# Side-chain replacements in a minibinder against shikimate kinase

The target is bacterial shikimate kinase: MLVVLVGMMGAGKTTVGREYAKRHQMRFVDCDHEIEARTGVKVPTIFEIEGEAGFRRRESQLLDELTHETGLVLATGGGVVLDPANRAVLAARGIVVYLNVPTQVLWERTRNDRNRPLLQVSNPRERIESLYRERDPLYREVADIIVDGGRGNPGGMVRQVEKAIQNFHKKTCEH

The starting minibinder is: DEEEELIEFLYRSVEYFKRKIIKAAKIKEKNGMMKEEDKEQVIENVEQLAKNAKRYIEELEKKIKSQ

Folding the sequences together gives this model.
């Protein structure tokens, strides 16, 4: 089984993905952290040196590689859905779970995070809202499952994700 | 019991792959990566393949019940 988590920065993809993988004896990979591990530099440095386009090329290559695996939970970057080729890959491969979290909560979780280049602007909260409006339809397009989160701890969504995946399997048995 | 679980797994797998293939084709067509005619052909082919696979699973289920 391949499980892929999509959603905005601050949605809890890494926390939820790591805990889900642990509970189900699956491997866990965070795409952004894996890119950093392979390049030896942090994401902001990749943006600085190669631009957003360079980061997106690395992101797409890694996505294509990892989505051939089974027994994996994959946490994707918030912008992975911008490339329609990536959306086609996500649609064809794995169970895609959209962690949908209110923009107020996303801002509260990310306001002190200097490692997110797209939020290093004069009005980060407005940026989050703008990015959400752009990306929410794209997450919904690729998602097999949508999990609506709230103000609670991101780890609390793990059981929601487990139940939703169980229900997804049951629904596909009905013919 | 193990045989019933296998049958359910086979039905789930057929529906799962059919839905994923159709969704990917729709996304490709919407974004200019596939012609509308090719998308329609993919959908028709996978629908037929899924129907055939379900018929085979049904025959297998009947054989199990007639033991």
């Amino acid at each position: 089984m391949l499980v892929v988590l999509v959603g905005m920065m601050g949605a809890g993809k890494t926390t939820v993905g790591r805990e889900y993988a642990k509970r189900h004896q699956m491997r866990f990979v965070d795409c952004d952290h894996e890119i950093e591990a392979r390049t030896g530099v942090k994401v902001p440095t990749i943006f600085e040196i190669e631009g957003e386009a360079g980061f997106r090329r690395r992101e797409s290559q890694l996505l294509d590689e990892l989505t051939h695996e089974t027994g994996l939970v994959l946490a994707t970057g918030g912008g992975v859905v911008l490339d329609p080729a990536n959306r086609a890959v996500l649609a064809a491969r794995g169970i895609v779970v959209y962690l949908n979290v209110p923009t107020q909560v996303l801002w509260e979780r990310t306001r002190n995070d200097r490692n997110r280049p797209l939020l290093q602007v004069s009005n980060p909260r407005e940026r989050i809202e703008s990015l959400y409006r752009e990306r929410d339809p794209l997450y919904r397009e690729v998602a097999d499952i949508i999990v609506d989160g709230g103000r609670g701890n991101p780890g609390g969504m793990v059981r929601q994700v487990e139940k939703a995946i169980q229900n997804f399997h049951k629904k596909t048995c009905e013919h | 019991d193990e045989e019933e679980e296998l049958i359910e797994f086979l039905y789930r797998s057929v529906e799962y792959f059919k839905r994923k293939i159709i969704k990917a084709a729709k996304i490709k067509e919407k974004n200019g990566m596939m012609k509308e005619e090719d998308k329609e052909q993919v959908i028709e082919n996978v629908e037929q393949l899924a129907k055939n696979a379900k018929r085979y699973i049904e025959e297998l289920e009947k054989k199990i019940k007639s033991q």

Every structure and outcome below reflects a computed view of the interface, and none is a laboratory measurement.

## 1. Glu8Lys and Tyr11Arg

Carrying Glu8Lys and Tyr11Arg, the candidate is predicted to bind about as strongly as the starting design, which remains the running best. Binder position 8 only grazes target Cys173, whichever charge it bears. Tyr11 rests against target His175, whereas arginine finds no lasting partner, which suggests that this ring contact contributes little here.

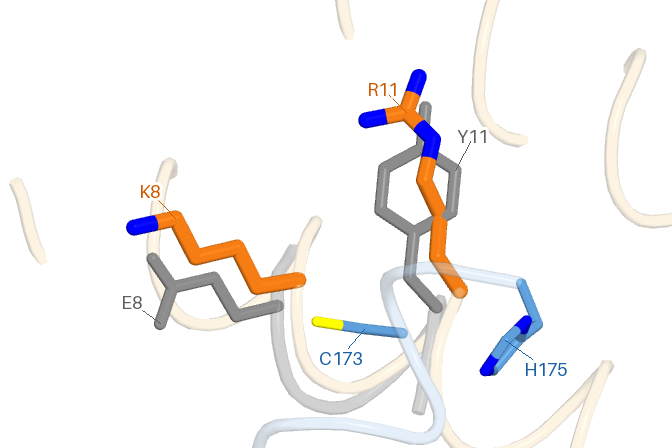
Glu8Lys and Tyr11Arg near target Cys173 and His175, with old side chains gray, new ones orange and target residues blue. In every panel, a dashed line is a polar contact in that particular model; only those that persist from model to model count as bonds in the text.

## 2. Arg19Tyr and Glu58Arg

After Arg19Tyr and Glu58Arg, the binder is expected to gain affinity, and both replacements enter the running best. Arg19 merely brushes target Thr172, but tyrosine lies against target Phe168 and Asp144 and hydrogen-bonds to the latter. A ring tipped with a hydroxyl suits this pairing of an aromatic and an acidic neighbor. Binder Lys23 also gains a hydrogen bond to the backbone of target Val142. Position 58 makes no steady contact in either form, so Tyr19 is the likelier cause, though it is not tested alone.

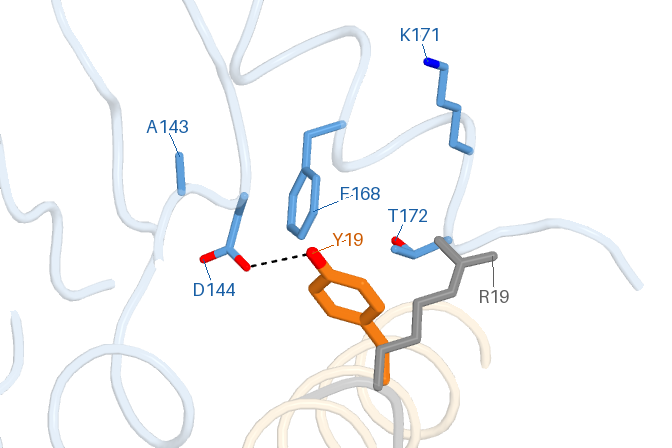
Arg19Tyr with target Asp144, Phe168 and Thr172.

## 3. Lys20Leu and Lys23Glu

With Lys20Leu and Lys23Glu present, the binder's hold is predicted to loosen greatly. In the running best, both lysines form salt bridges with target Asp144. They also hydrogen-bond to the target backbone, Lys20 at Leu90, Ala91 and Gly94, and Lys23 at Val142 and Ala143. The candidate has no reliable modelled placement, plausibly because leucine cannot donate such bonds and glutamate brings a like charge toward the aspartate.

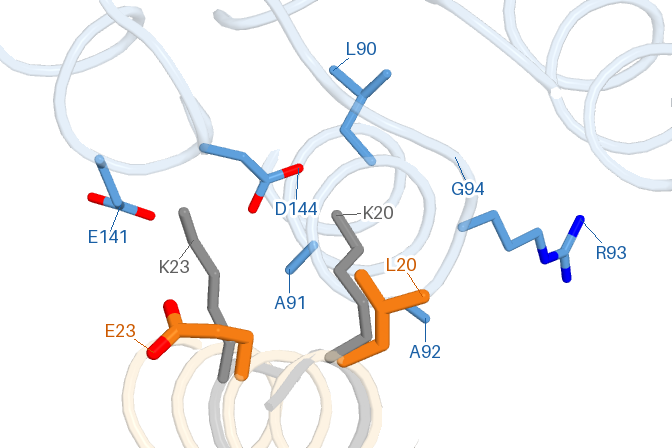
Lys20Leu and Lys23Glu, laid onto the earlier pose, with target Leu90, Ala91, Gly94 and Asp144.

## 4. Tyr16Gly, Tyr19Phe, Lys20Tyr and Met33Leu

The binder bearing Tyr16Gly, Tyr19Phe, Lys20Tyr and Met33Leu is computed to engage the target far less tightly than the running best does. Its position on the target becomes uncertain. The replacements remove the Tyr16 ring from target Gly94 and Phe168, delete the groups through which Tyr19 and Lys20 bond to target Asp144, and reshape the loop residue touching target Ala85 and Ala88. Their separate effects cannot be distinguished.

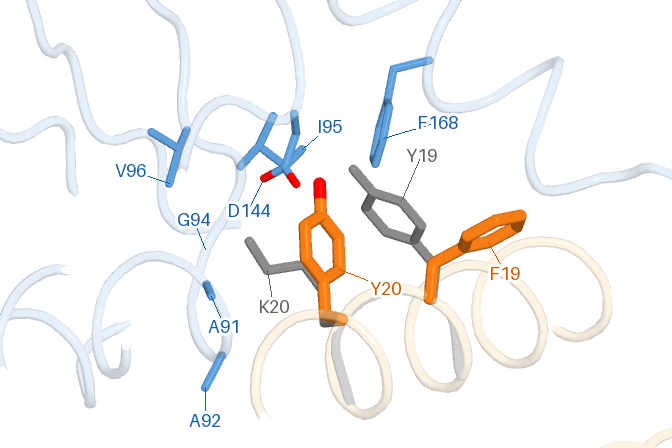
Tyr19Phe and Lys20Tyr, superimposed on the earlier pose, with target Gly94, Asp144 and Phe168.

## 5. Arg12Leu, Tyr19Trp, Ile27Leu and Met33Leu

Carrying Arg12Leu, Tyr19Trp, Ile27Leu and Met33Leu, the candidate is predicted to be a much weaker binder than the running best. No dependable complex emerges. Tryptophan is bulkier than Tyr19 and lacks its hydroxyl for target Asp144, while leucine moves the branch point where Ile27 meets target Arg87, Ala91 and Glu141. Either could spoil the fit, as could the other replacements.

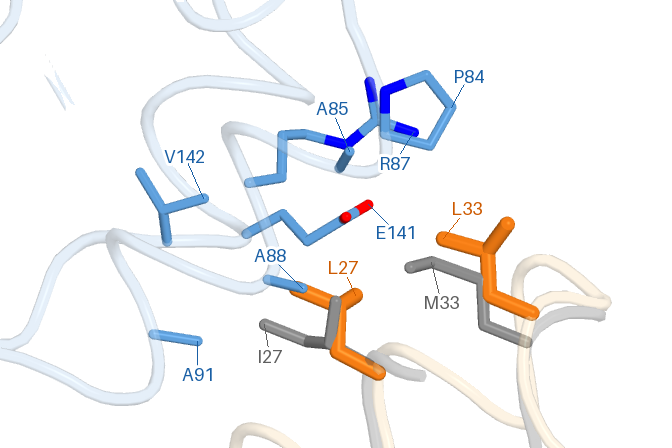
Ile27Leu and Met33Leu with target Ala85, Arg87, Ala88 and Ala91.

## 6. Tyr16Asn and Lys30Asp

After Tyr16Asn and Lys30Asp, the binder shows a predicted loss of affinity relative to the running best. Asn16 still touches target Phe168 but no longer reaches Gly94, and Asp30 forfeits the salt bridge to target Glu141. Binder Tyr19 also loses its contact with target Asp144, so the disturbance appears to spread beyond the replaced residues.

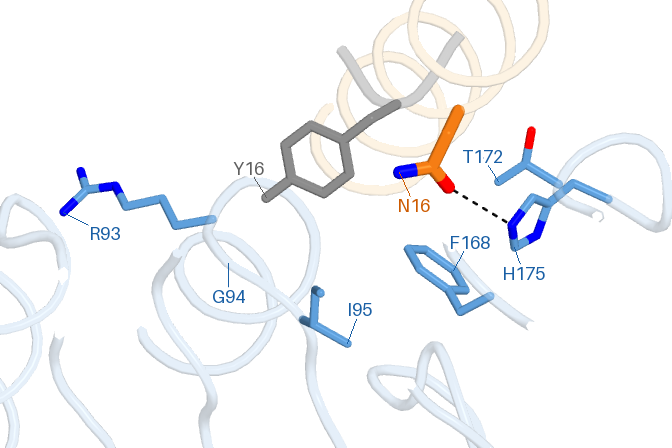
Tyr16Asn with target Gly94, Ile95 and Phe168.

## 7. Tyr11Leu and Asn31His

With Tyr11Leu and Asn31His present, the binder's hold is expected to stay about the same, and the running best stands. His31 preserves the asparagine's contact with target Pro84 and hydrogen bond to Arg87, and adds a bond to target Glu141. Leu11 gives up the contact with target His175. The changes may offset each other, or both may matter little.

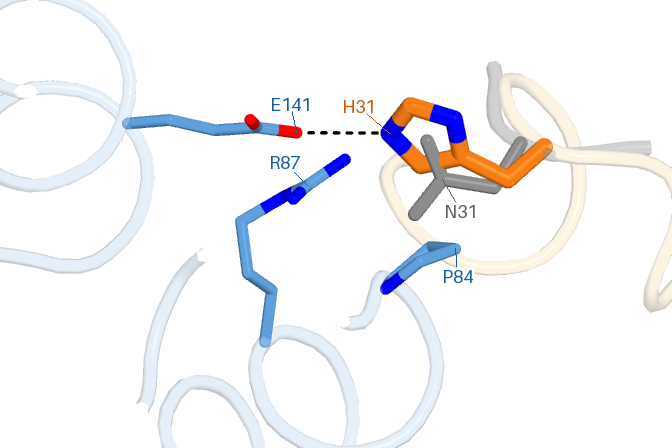
Asn31His with target Pro84, Arg87 and Glu141.

## 8. Glu8Lys and Lys23Leu

The binder bearing Glu8Lys and Lys23Leu is modelled as engaging the target much less tightly than the running best does. It finds no convincing placement. Because Glu8Lys appears tolerated in candidate 1, suspicion falls on Leu23, which can neither pair with target Asp144 nor donate hydrogen bonds to the adjoining backbone.

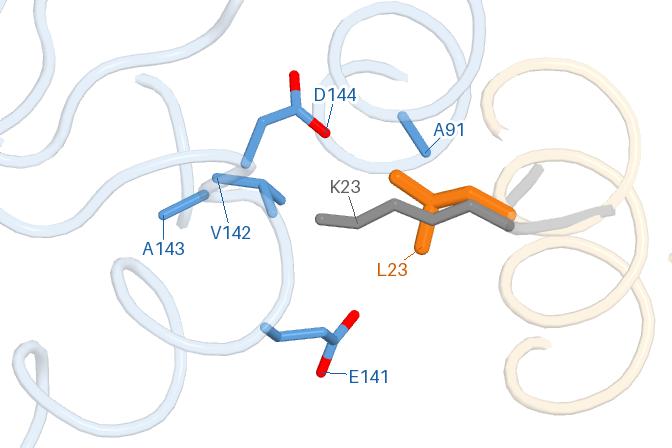
Lys23Leu, laid onto the earlier pose, with target Val142, Ala143 and Asp144.

## 9. Arg12Gln, Glu15Gly, Tyr16Phe and Glu36Lys

Carrying Arg12Gln, Glu15Gly, Tyr16Phe and Glu36Lys, the candidate is predicted to be a stronger binder and becomes the running best. Gln12 keeps the contacts with target His169 and Cys173 and adds a hydrogen bond to the histidine. Phe16 surrenders a hydrogen bond to the backbone of target Gly94 but now lies against Ile95 as well as Gly94 and Phe168, a largely nonpolar patch that may suit a plain ring.

Gly15 only skims target Thr172 and Glu174, and Lys36 has no steady partner. Binder Glu8 and Tyr11 gain contacts with target His175 and Glu174, respectively. The credit belongs to the replacements as a set.

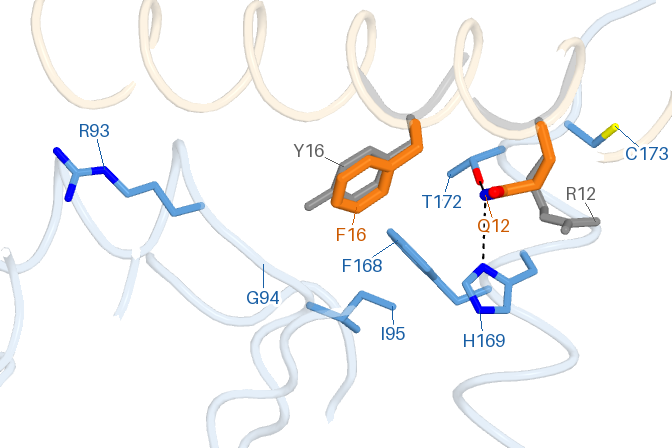
Tyr16Phe and Arg12Gln with target Gly94, Ile95, Phe168 and His169.

## 10. Lys20Arg and Lys30Leu

After Lys20Arg and Lys30Leu, a large loss of affinity is expected relative to the running best. The binding arrangement is no longer well defined. Arginine retains the charge of Lys20, but its broad, flat end may not fit among the target backbone oxygens that surround lysine's compact amino group. Leu30 cannot form the salt bridge to target Glu141, which may also contribute.

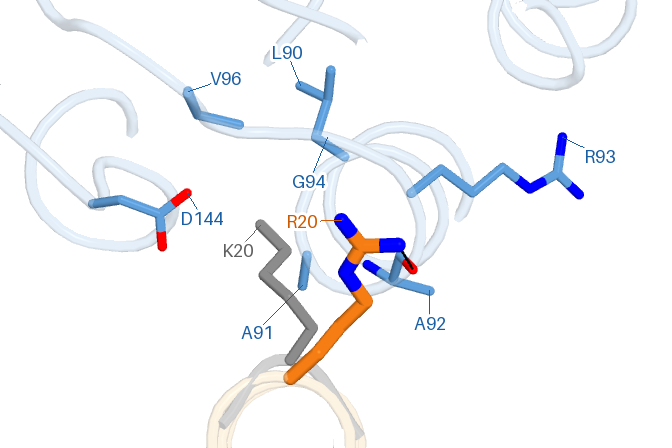
Lys20Arg with target Leu90, Ala91, Gly94 and Asp144.

## 11. Gly15His, Ile27Leu, Lys28Phe and Lys30Asn

With Gly15His, Ile27Leu, Lys28Phe and Lys30Asn present, the binder's computed hold loosens sharply against the running best. No trustworthy structure is available to explain why. Possible causes include the lost charge opposite target Glu141, a bulky ring where Lys28 meets target Ala88, and Leu27, which also appears in candidate 5.

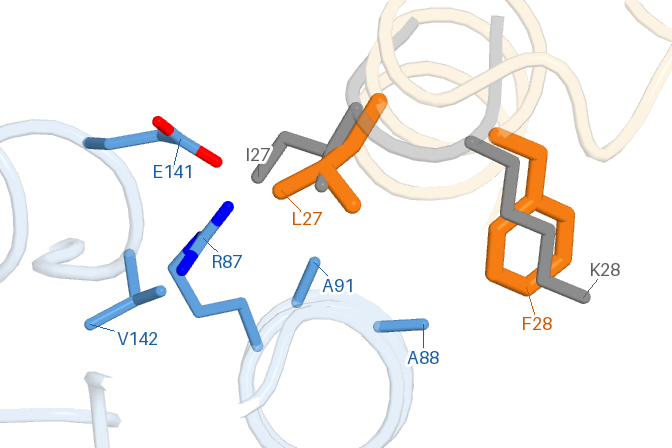
Ile27Leu and Lys28Phe with target Arg87, Ala88, Ala91 and Glu141.

## 12. Tyr11Lys and Ala24Leu

The binder bearing Tyr11Lys and Ala24Leu is predicted to engage the target far less tightly than the running best does. Leu24 keeps alanine's contacts with target Ala91 and Ala92 and adds Ala88. Meanwhile, Lys11 loses target Glu174 and His175, and binder Glu8 and Gln12 lose their hydrogen bonds to the target. Since earlier candidates tolerate losing Tyr11, leucine may be wedging apart closely set helices, although the added contact does not itself show this.

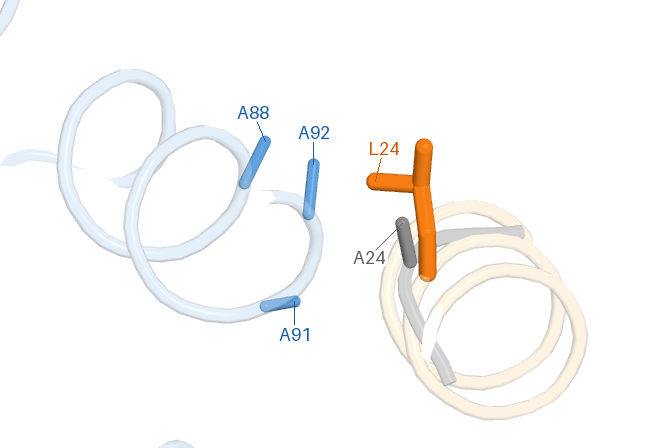
Ala24Leu with target Ala88, Ala91 and Ala92.

## 13. Gly15Ile and Phe16Ile

Carrying Gly15Ile and Phe16Ile, the candidate is expected to be a far weaker binder than the running best. Ile15 gains contact with target Thr172 and Cys173, but Ile16 touches only target Phe168, leaving Gly94 and Ile95. Binder Gln12 also loses its bond to target His169. Hydrophobicity alone seems a poor substitute for the ring's reach, though bulk at position 15 may share the blame.

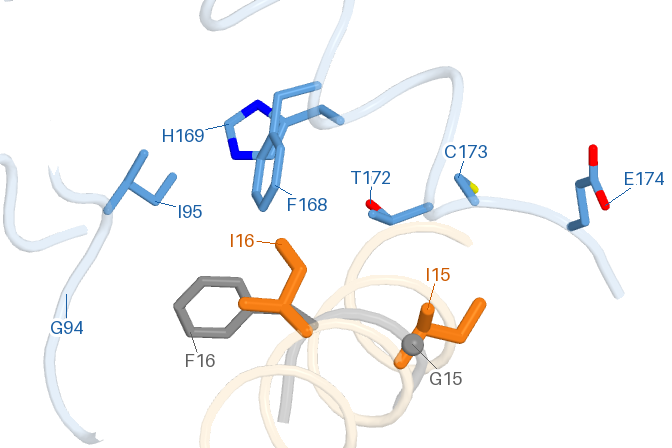
Phe16Ile and Gly15Ile with target Ile95, Phe168, Thr172 and Cys173.

## 14. Phe16Tyr and Lys30Glu

After Phe16Tyr and Lys30Glu, the binder shows a steep computed fall in affinity from the running best. It cannot be placed with confidence. Tyr16 is accommodated in earlier designs, so the likelier cause is Glu30, which would turn the attraction to target Glu141 into repulsion.

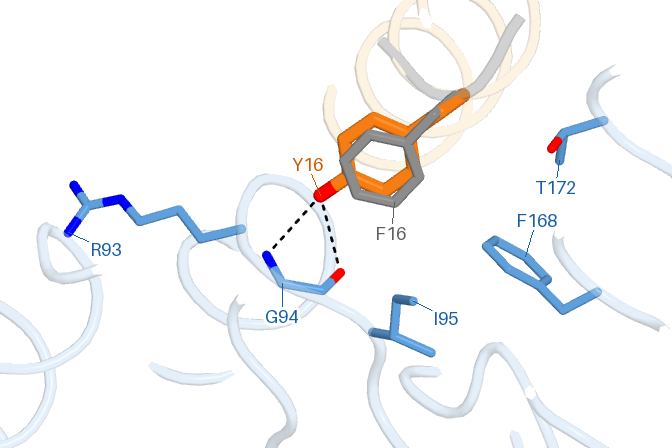
Phe16Tyr with target Gly94, Ile95 and Phe168.

## 15. Lys20His, Lys23His, Ile27Phe and Lys54His

With Lys20His, Lys23His, Ile27Phe and Lys54His present, the binder's hold is predicted to become much looser than that of the running best. The modelled complex is unreliable. Histidine is shorter than lysine and mostly uncharged at neutral pH, so it probably cannot sustain the salt bridges from Lys20 and Lys23 to target Asp144, or from Lys54 to target Glu174. Phe27 may add crowding.

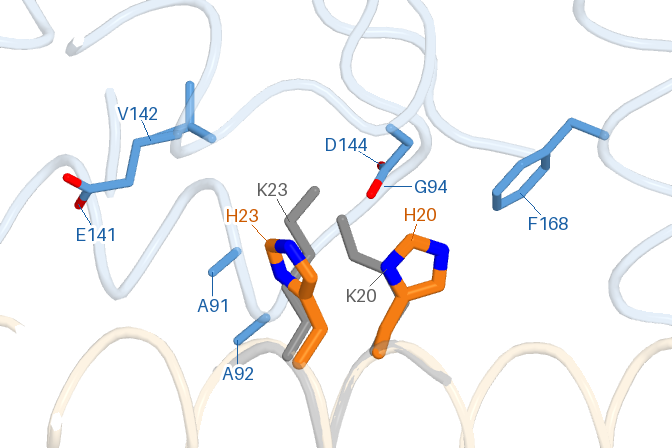
Lys20His and Lys23His, superimposed on the earlier pose, with target Ala91, Gly94, Val142 and Asp144.

## 16. Ile27Val

The binder bearing Ile27Val is computed to engage the target more tightly and becomes the running best. Valine, smaller but likewise branched close to the backbone, keeps the contacts with target Arg87, Ala91 and Glu141. Binder Lys30 now rests against that glutamate and Asn31 hydrogen-bonds to it, while Gln12 and Lys23 lose bonds to target His169 and Val142, respectively. The gain belongs to this replacement alone, perhaps because it lets its neighbors settle closer.

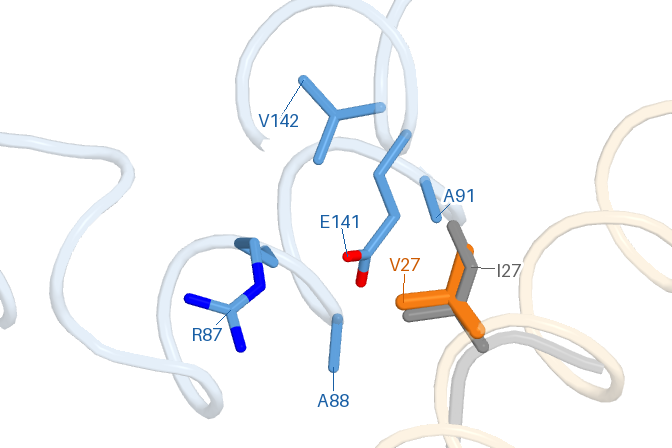
Ile27Val with target Arg87, Ala91 and Glu141.

## 17. Lys54Asn

Carrying Lys54Asn, the candidate is predicted to bind much like the running best, and the replacement is not kept. Asn54 scarcely reaches target Glu174, losing the salt bridge and the contact with target His175. Binder Arg58 also loses its hydrogen bond to that histidine's backbone. These interactions at the end of the target chain seem dispensable.

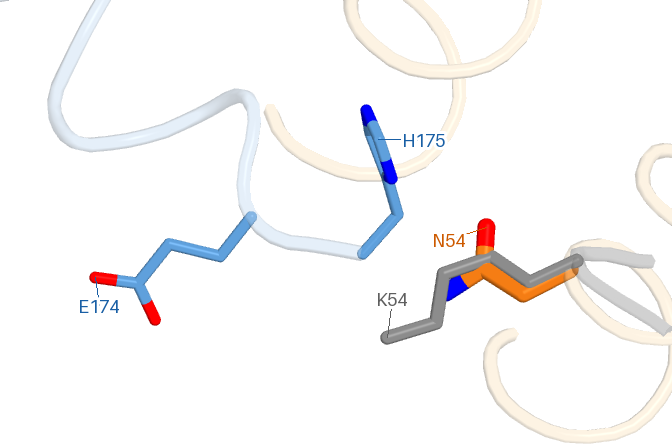
Lys54Asn with target Glu174 and His175.

## The resulting design and what the target favors

The overall best is candidate 16: DEEEELIEFLYQSVGFFKYKIIKAAKVKEKNGMMKKEDKEQVIENVEQLAKNAKRYIRELEKKIKSQ

It carries Arg12Gln, Glu15Gly, Tyr16Phe, Arg19Tyr, Ile27Val, Glu36Lys and Glu58Arg. It is predicted to bind far better than the starting design, through a confidently modelled interface.

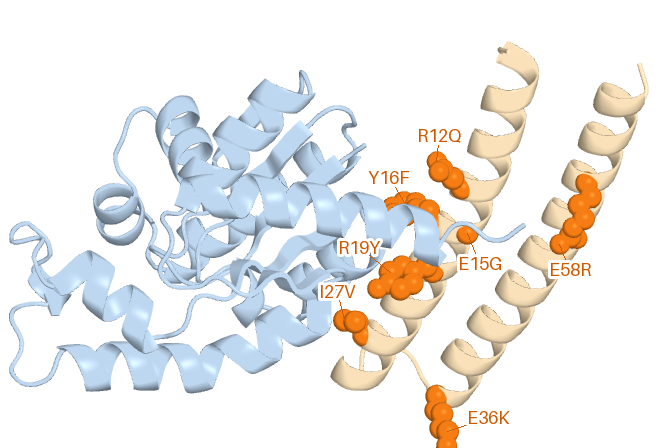
The final complex, with the target pale blue, the binder pale orange and side chains that differ from the start as orange spheres.

The predictions favor an interface carried by the binder's first helix and centered on target Asp144. Lysines at binder positions 20 and 23 pair with this aspartate and hydrogen-bond to the nearby target backbone, while tyrosine at 19 spans it and target Phe168. On one side, position 16 favors an aromatic ring over target Gly94, Ile95 and Phe168. On the other, the preferred design sets small residues, Ala24 and Val27, against target Ala91, with Lys30 opposite target Glu141 and a hydrogen-bonding residue at 31 beside target Arg87.

Binder positions 8, 11 and 54, which face the end of the target chain, appear more forgiving. The predictions disfavor replacing the lysines at 20, 23 or 30, removing the ring at 16, enlarging 24, and placing leucine or phenylalanine at 27, although each of these warnings rests on candidates with more than one replacement.